User: The target is a DUF4825 domain-containing protein from Bacillaceae, possibly just one domain of it, and the binder is a nanobody.

Target sequence: MFQYKNSYVGDNSAVGNIVNELAHSKELNQISLQTKTEPYGITLEYNDIDAEQVEEEMKHMVISNATFLFALIKNADWITFQFTDN

Starting nanobody: QVQLQESGGGLVQAGGSLRLSCAKSGRGYFVFAMGWFRQAPGKEREFVAAIDTLTGSTNYADSVKGRFTILRDKGMNTAYLQMNSLEPEDTAVYYCAANVKNGRYSDDYDFWGQGTQVTVSS

A model of the two together, with the target as the first chain:
Amino acid sequence: MFQYKNSYVGDNSAVGNIVNELAHSKELNQISLQTKTEPYGITLEYNDIDAEQVEEEMKHMVISNATFLFALIKNADWITFQFTDN
Amino acid sequence: QVQLQESGGGLVQAGGSLRLSCAKSGRGYFVFAMGWFRQAPGKEREFVAAIDTLTGSTNYADSVKGRFTILRDKGMNTAYLQMNSLEPEDTAVYYCAANVKNGRYSDDYDFWGQGTQVTVSS
């Protein structure tokens, strides 16, 4: 994780590697990057999220992963967490 | 995607109270904030209140502060707007909105309900 400190959103390889080390990376289905114009963003799409998951567990995952991504990726302006039913 | 449905609007006398509800359905996004906006005929839509889902922190427009309270249920599915001491100037269509972006541009609301009419008679 710290090996990618000071990464940028346009670096797809670095973003992908950071996200794979985050909480719930096994449920991660897709990373989408908004890199053509500011504000720059990251969308994380997760599969297999249990519809009965308690709110606090979801909040913890979101807080932790957003905090790490904003700390490590300098030019990211926003992050969205998407959950897809298969 | 996210679908928002408002309810609880109606006609009320000045000084009265109403509680609006906003039910979120459809999965797909973690919602970082839920908010209420309103639009009177011939006017621009204006912010009323918002609640942050992570912290529970609330924010209000000056014109409603002390009279309106935003609340949410656990589970991120329902927000409420308790409106007390209603004035004729509160007459508007009230919209529920959801923000799914965390970060510097968190004031942008991505999903909107169809609105519910609140009419305050004097």

What does the site look like?

Reply: It combines a strand of the target, W78 to F83, with a helical surface including E55, M58, K59, V62, I63 and F70, and the loop between them. The nanobody's CDR1 and CDR3 pair with the strand through backbone hydrogen bonds, while CDR2 meets the helix. Numbering is sequential along each chain, not an antibody scheme. All structures and binding effects here are computed, not measured.

User: The starting design is our baseline. Its K101, in CDR3, rests against the target's W78. Explain what K101M does to binding.

Reply: It is predicted to impair binding severely, and no reliable bound arrangement emerges. Methionine keeps a long, flexible chain but lacks the charge, which suggests that lysine's charged tip matters.

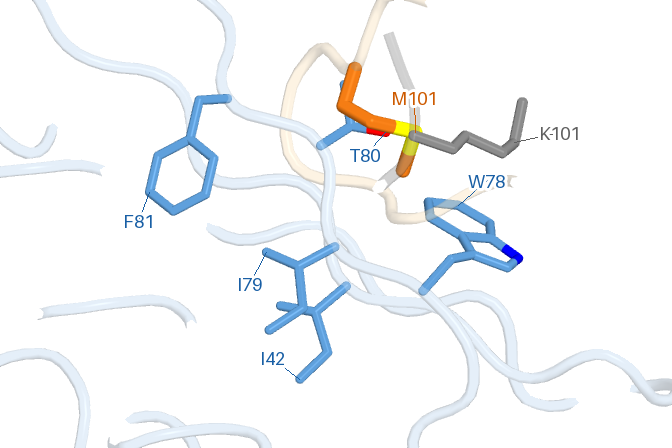
K101M, laid onto the earlier design's pose near the target's W78 and T80, with the old side chain gray, the new one orange and target residues blue. Only one of the repeated predictions is pictured each time, with dashes for its possible hydrogen bonds; the text goes by what most predictions agree on, which may be fewer bonds.

User: L54 in CDR2 lies against the target's K59 and I63. In what direction, if any, would L54W move binding?

Reply: Sharply downward, in the prediction. The variant finds no convincing placement, perhaps because tryptophan is too bulky for this spot on the helix.

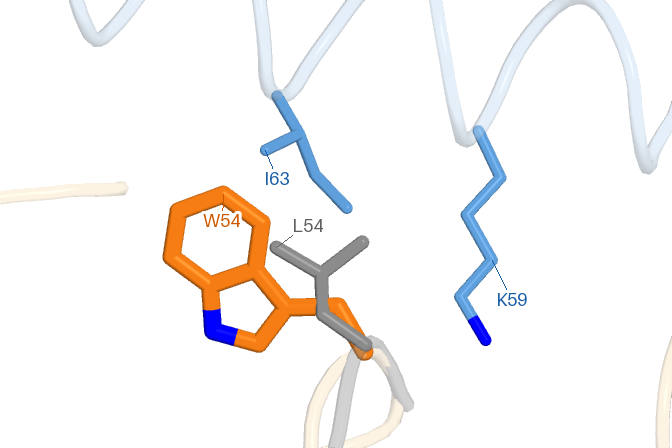
L54W beside the target's K59 and I63.

User: F32 in CDR1 touches the target's V62 and F81. What's the binding outcome of F32Y?

Reply: No meaningful shift is predicted. Tyrosine keeps V62, gives up F81 and hydrogen-bonds to the target's I79 backbone. The gain and loss may cancel.

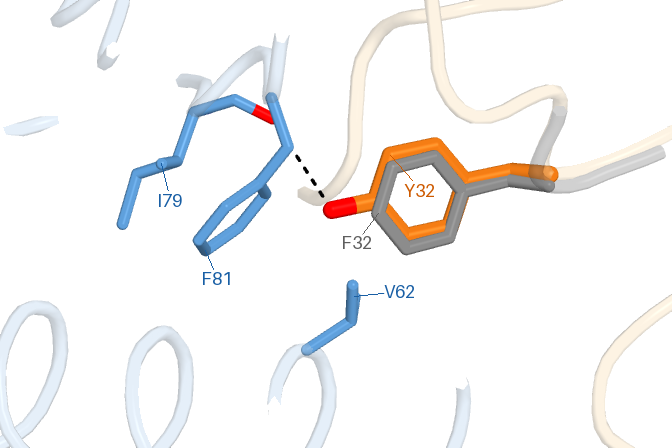
F32Y with the target's V62, I79 and F81.

User: N102 in CDR3 pairs its backbone with the target's I79. What does N102L do?

Reply: It enhances predicted binding, and this variant becomes the baseline. Leucine preserves the pairing and adds contact with the target's F70. A nonpolar side chain suits that neighbor, though shedding asparagine's amide could matter as much as the new contact.

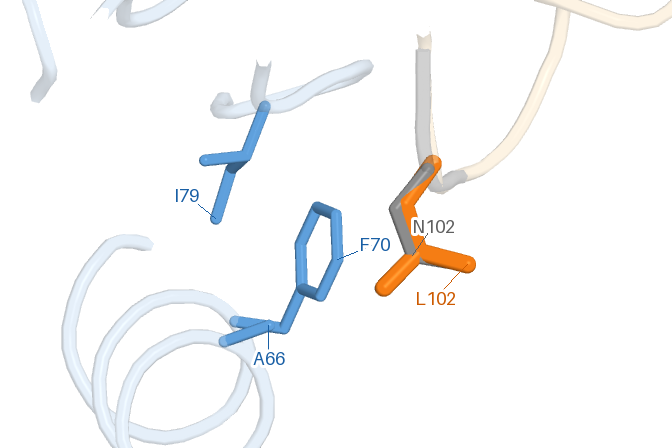
N102L near the target's A66, F70 and I79.

User: Which way would K101R move binding, given the lysine's contact with the target's W78?

Reply: Predicted binding stays put. Arginine keeps W78 and reaches the target's T80, while the binder's Y105 loses the target's D77. Its success in standing in where methionine cannot points to a need for positive charge.

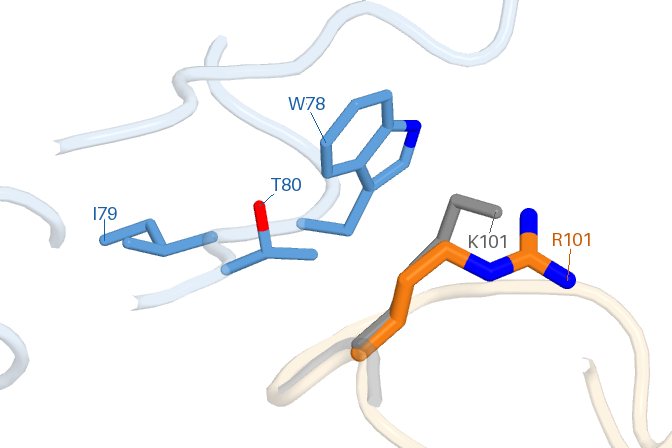
K101R alongside the target's W78, I79 and T80.

User: Y29 in CDR1 lies over the target's T80 and Q82, hydrogen-bonding to the latter. What comes of Y29F?

Reply: No real shift is expected. The ring keeps both contacts without the hydrogen bond, and the binder's R27 gains a salt bridge to the target's D85. The hydroxyl seems dispensable.

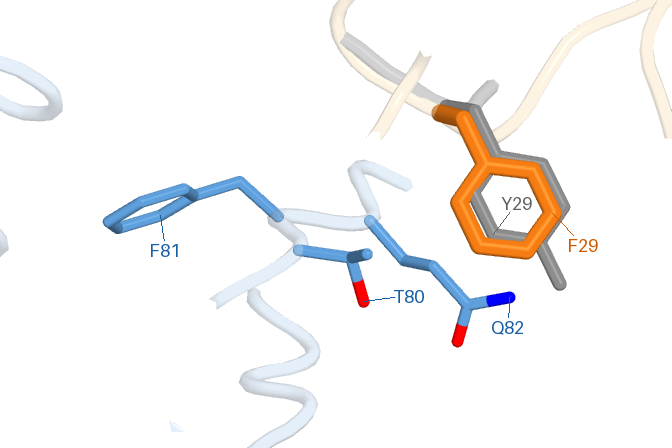
Y29F with the target's T80, F81 and Q82.

User: Explain what K101W does, replacing the lysine beside the target's W78.

Reply: It greatly impairs predicted binding, leaving no trustworthy pose. Both neutral replacements fare badly while arginine is tolerated, so charge is the likely common factor, although no salt bridge appears to account for it.

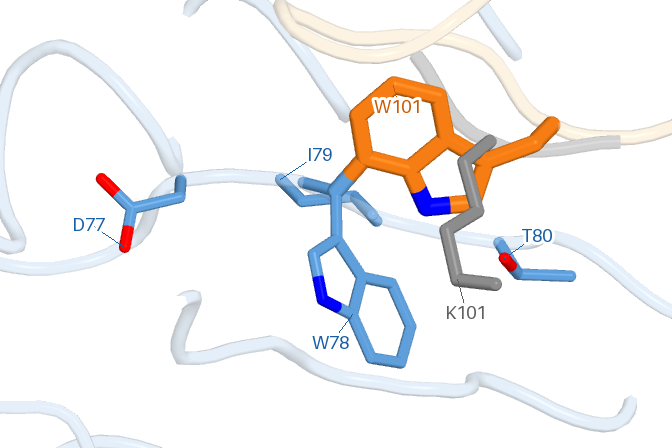
K101W near the target's D77, W78, I79 and T80.

User: Y105 in CDR3 touches the target's P39 and D77. Would Y105H move binding up or down?

Reply: Neither, according to the prediction. Histidine makes no lasting contact with the target, so tyrosine's contacts probably contribute little.

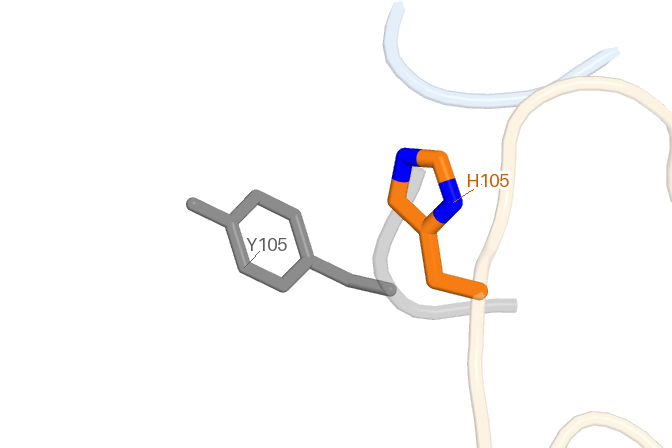
Y105H, with the old binder laid onto the new pose and no target residue close enough to draw.

User: What's the outcome of F32A, which removes the ring touching the target's V62 and F81?

Reply: Predicted binding barely shifts. Alanine has no persistent target contact, and the binder's L102 moves from the target's F70 to F81. That rearrangement may compensate for the missing ring.

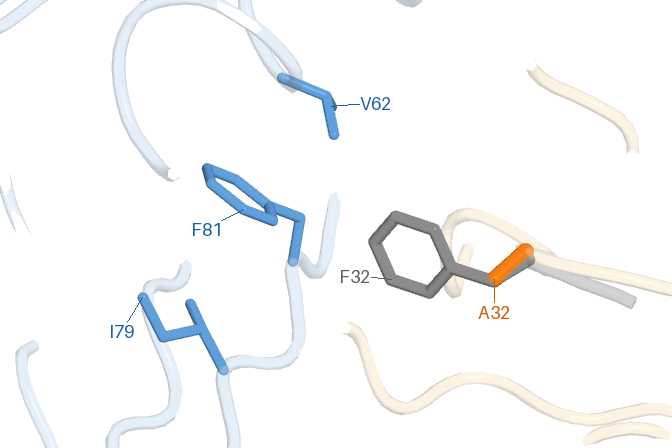
F32A with the target's V62, I79 and F81.

User: T53 in CDR2 hydrogen-bonds through its backbone to the target's K59. What does T53S do?

Reply: It leaves predicted binding unchanged. The bond survives, and the binder's R27 gains one to the target's Q82. A backbone interaction presumably has little need of threonine's methyl group.

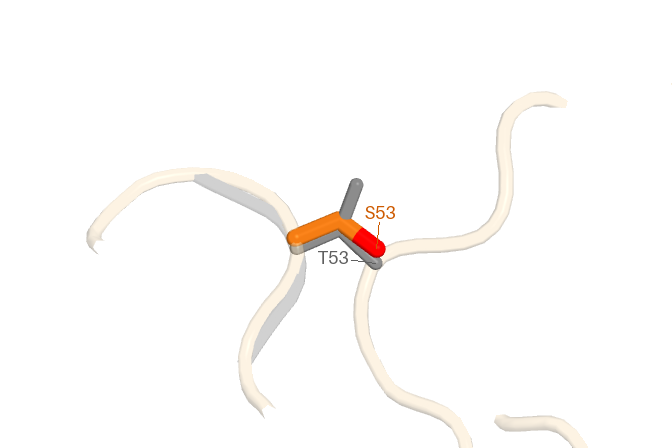
T53S, with no target residue near enough to be shown.

User: G103 in CDR3 only grazes the target's F70, D77 and W78. In what direction would G103R take binding?

Reply: Upward, in the prediction, so the baseline now carries N102L and G103R. The arginine itself still only grazes those residues. However, the binder's R104 now lies against the target's F70 and hydrogen-bonds to its backbone, R27 bonds to the target's Q82, and Y105 lets go of the target's P39 and D77. The benefit may be indirect, through loop shape or added charge near D77.

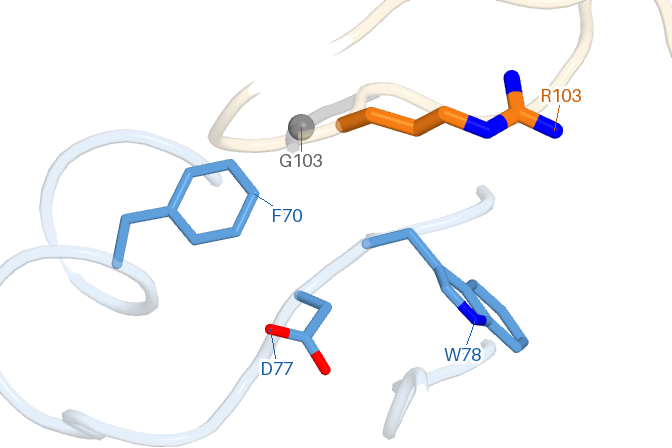
G103R near the target's F70, D77 and W78.

User: G28 in CDR1 pairs its backbone with the target's F83. What results from G28N?

Reply: No meaningful shift is predicted. Asparagine keeps the pairing and adds side-chain contact with F83. There seems to be room here, but little reward for filling it.

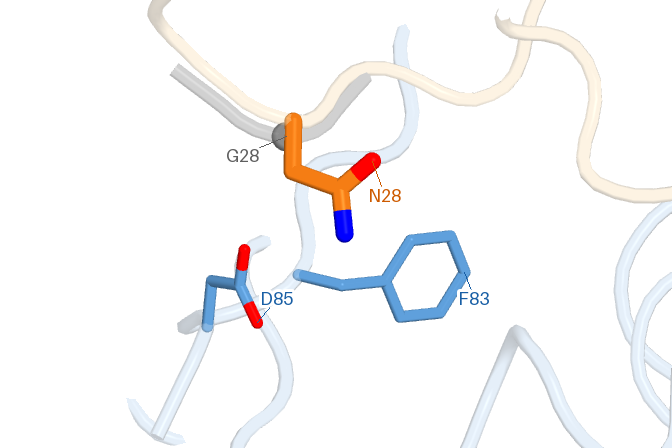
G28N beside the target's F83 and D85.

User: Explain the effect of R103S, where the arginine just brushes the target's F70, D77 and W78.

Reply: It impairs predicted binding, so arginine stays. Serine still brushes D77 and W78, and such faint contacts hardly explain the drop. With arginine ahead of both glycine and serine, its charge or length probably counts.

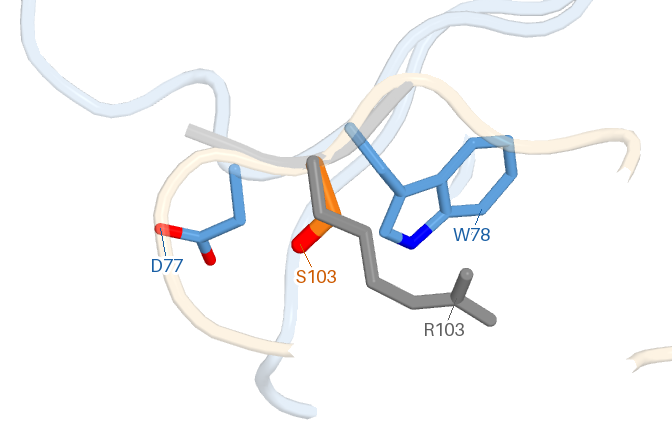
R103S with the target's D77 and W78.

User: F30 in CDR1 nestles among the target's M58, K59, V62 and F83, and pairs with the F81 backbone. Where would F30W move binding?

Reply: It is expected to stay put. Tryptophan retains all of that and reaches the target's E55. The backbone bond to K59 passes from the binder's T53 to L54, and the binder's R72 no longer sits near K59's like charge. The pocket apparently accepts a larger ring.

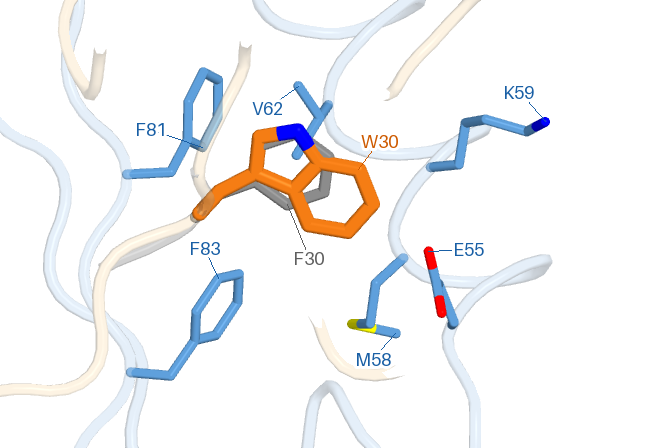
F30W among the target's E55, M58, K59, V62, F81 and F83.

User: R104 in CDR3 hydrogen-bonds to the backbone of the target's F70, I73 and A76, lies against F70 and D77, and pairs its backbone with D77. What's the outcome of R104Y?

Reply: A predicted reduction, and the change is dropped. Tyrosine keeps only a glancing contact with D77. Arginine can donate hydrogen bonds to several backbone carbonyls where the helix turns into a loop, which a lone hydroxyl probably cannot match.

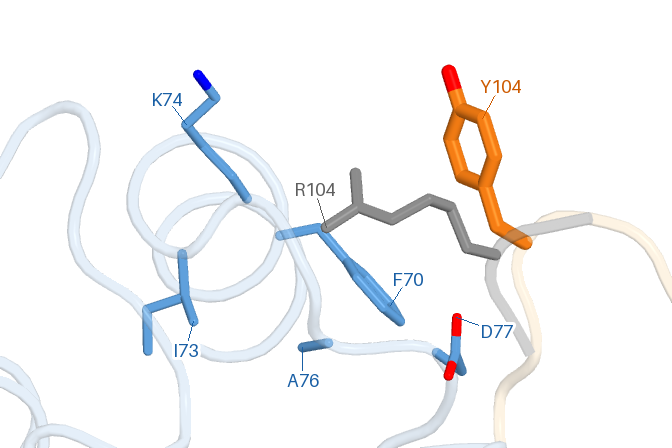
R104Y near the target's F70, I73, K74, A76 and D77.

User: What does F30Y do in the pocket formed by the target's M58, K59, V62 and F83?

Reply: It leaves predicted binding about the same. Tyrosine holds those contacts and the F81 pairing, with the same shifts around K59 that accompany tryptophan. The aromatic ring seems to matter more than its exact identity.

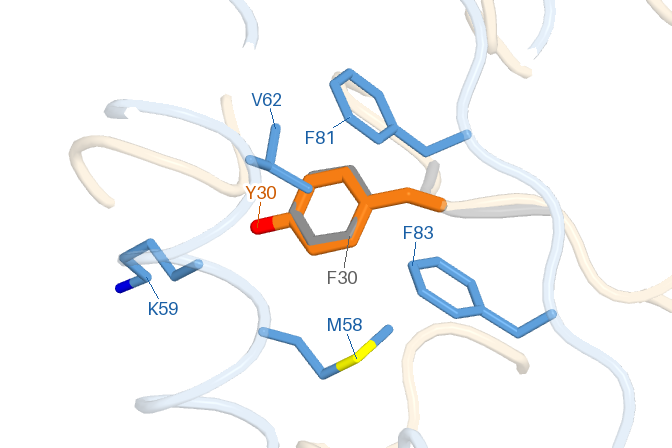
F30Y among the target's M58, K59, V62, F81 and F83.

User: Y29 covers the target's T80 and Q82 and hydrogen-bonds to Q82. Which way does Y29H push binding?

Reply: In no clear direction, by prediction. Histidine only rests against Q82, so neither the T80 contact nor the hydrogen bond looks essential.

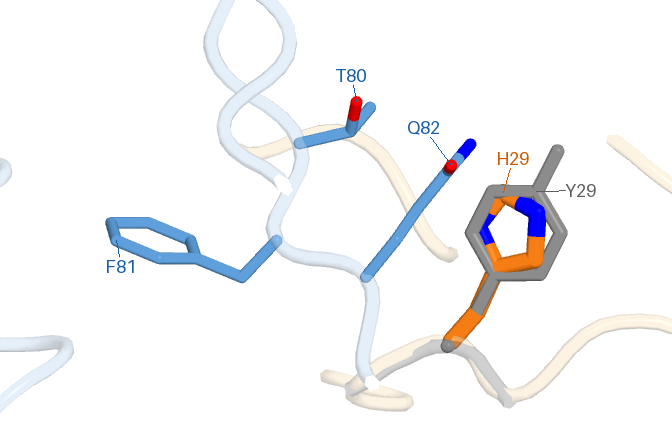
Y29H with the target's T80, F81 and Q82.

User: L102 touches the target's F70 and pairs with the I79 backbone. What's the binding outcome of L102S?

Reply: No meaningful shift is predicted, and leucine stays. Serine keeps the pairing but loses F70. That argues against this contact being essential, and the contacts alone do not explain leucine's earlier advantage over asparagine.

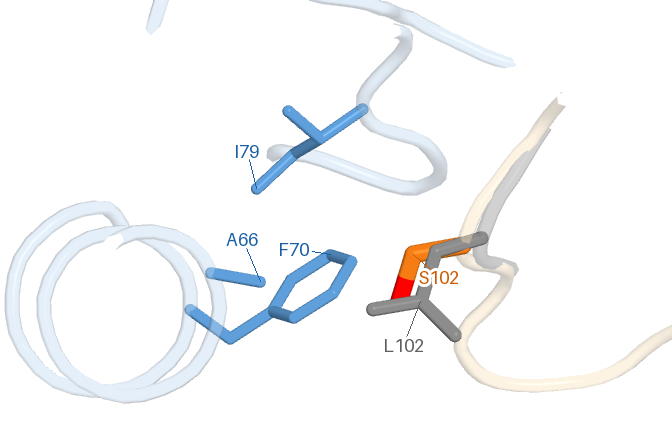
L102S near the target's A66, F70 and I79.

User: Explain what F30V does, replacing the ring among the target's M58, K59, V62 and F83.

Reply: It impairs predicted binding and is not kept. Valine retains the backbone pairing and touches the target's V62, F81 and F83, but loses M58 and K59. The binder's R27 also stops resting on the target's Q82, and its G75 loses a backbone bond to the target's E55. Valine is probably too short to span strand and helix as the aromatic rings do.

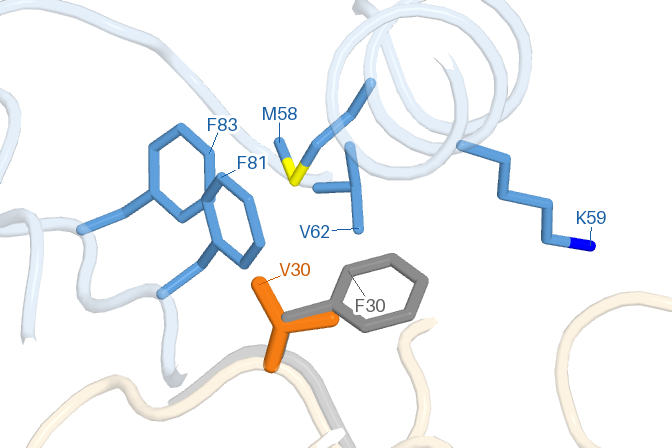
F30V with the target's M58, K59, V62, F81 and F83.

User: Which design is best overall?

Reply: The one carrying N102L and G103R. It is predicted to bind far better than the start, with moderate confidence in the modelled interface.

Final sequence: QVQLQESGGGLVQAGGSLRLSCAKSGRGYFVFAMGWFRQAPGKEREFVAAIDTLTGSTNYADSVKGRFTILRDKGMNTAYLQMNSLEPEDTAVYYCAANVKLRRYSDDYDFWGQGTQVTVSS

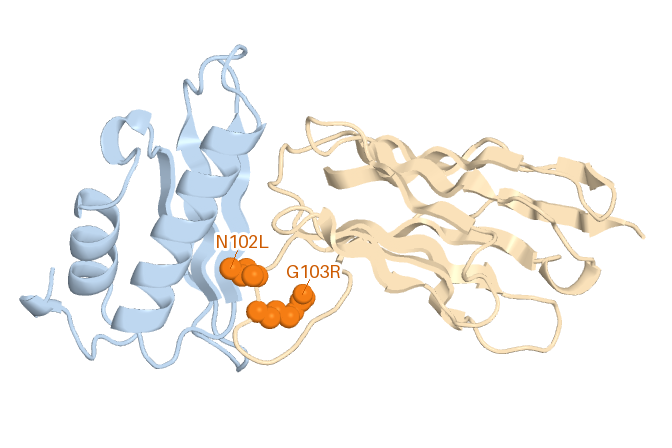
The whole final complex, with the target pale blue, the binder pale orange and the side chains that differ from the start as orange spheres.

User: What does this target want from a binder?

Reply: The predictions favor backbone pairing along the target's D77, I79, F81 and F83, supplied by binder positions 104, 102, 30 and 28. They favor an aromatic ring at binder position 30 to fill the space between strand and helix, and leucine over tryptophan at 54, against the target's K59 and I63.

In CDR3, they favor lysine or arginine at 101 beside the target's W78, arginine at 103, and arginine at 104 to engage the backbone of the target's F70, I73 and A76. Leucine is preferred to asparagine at 102, though serine performs similarly in the later baseline. Binder positions 28, 29, 32, 53 and 105 tolerate the changes tried.

The predictions advise against neutral replacements at 101, 103 or 104, a small side chain at 30, and extra bulk at 54.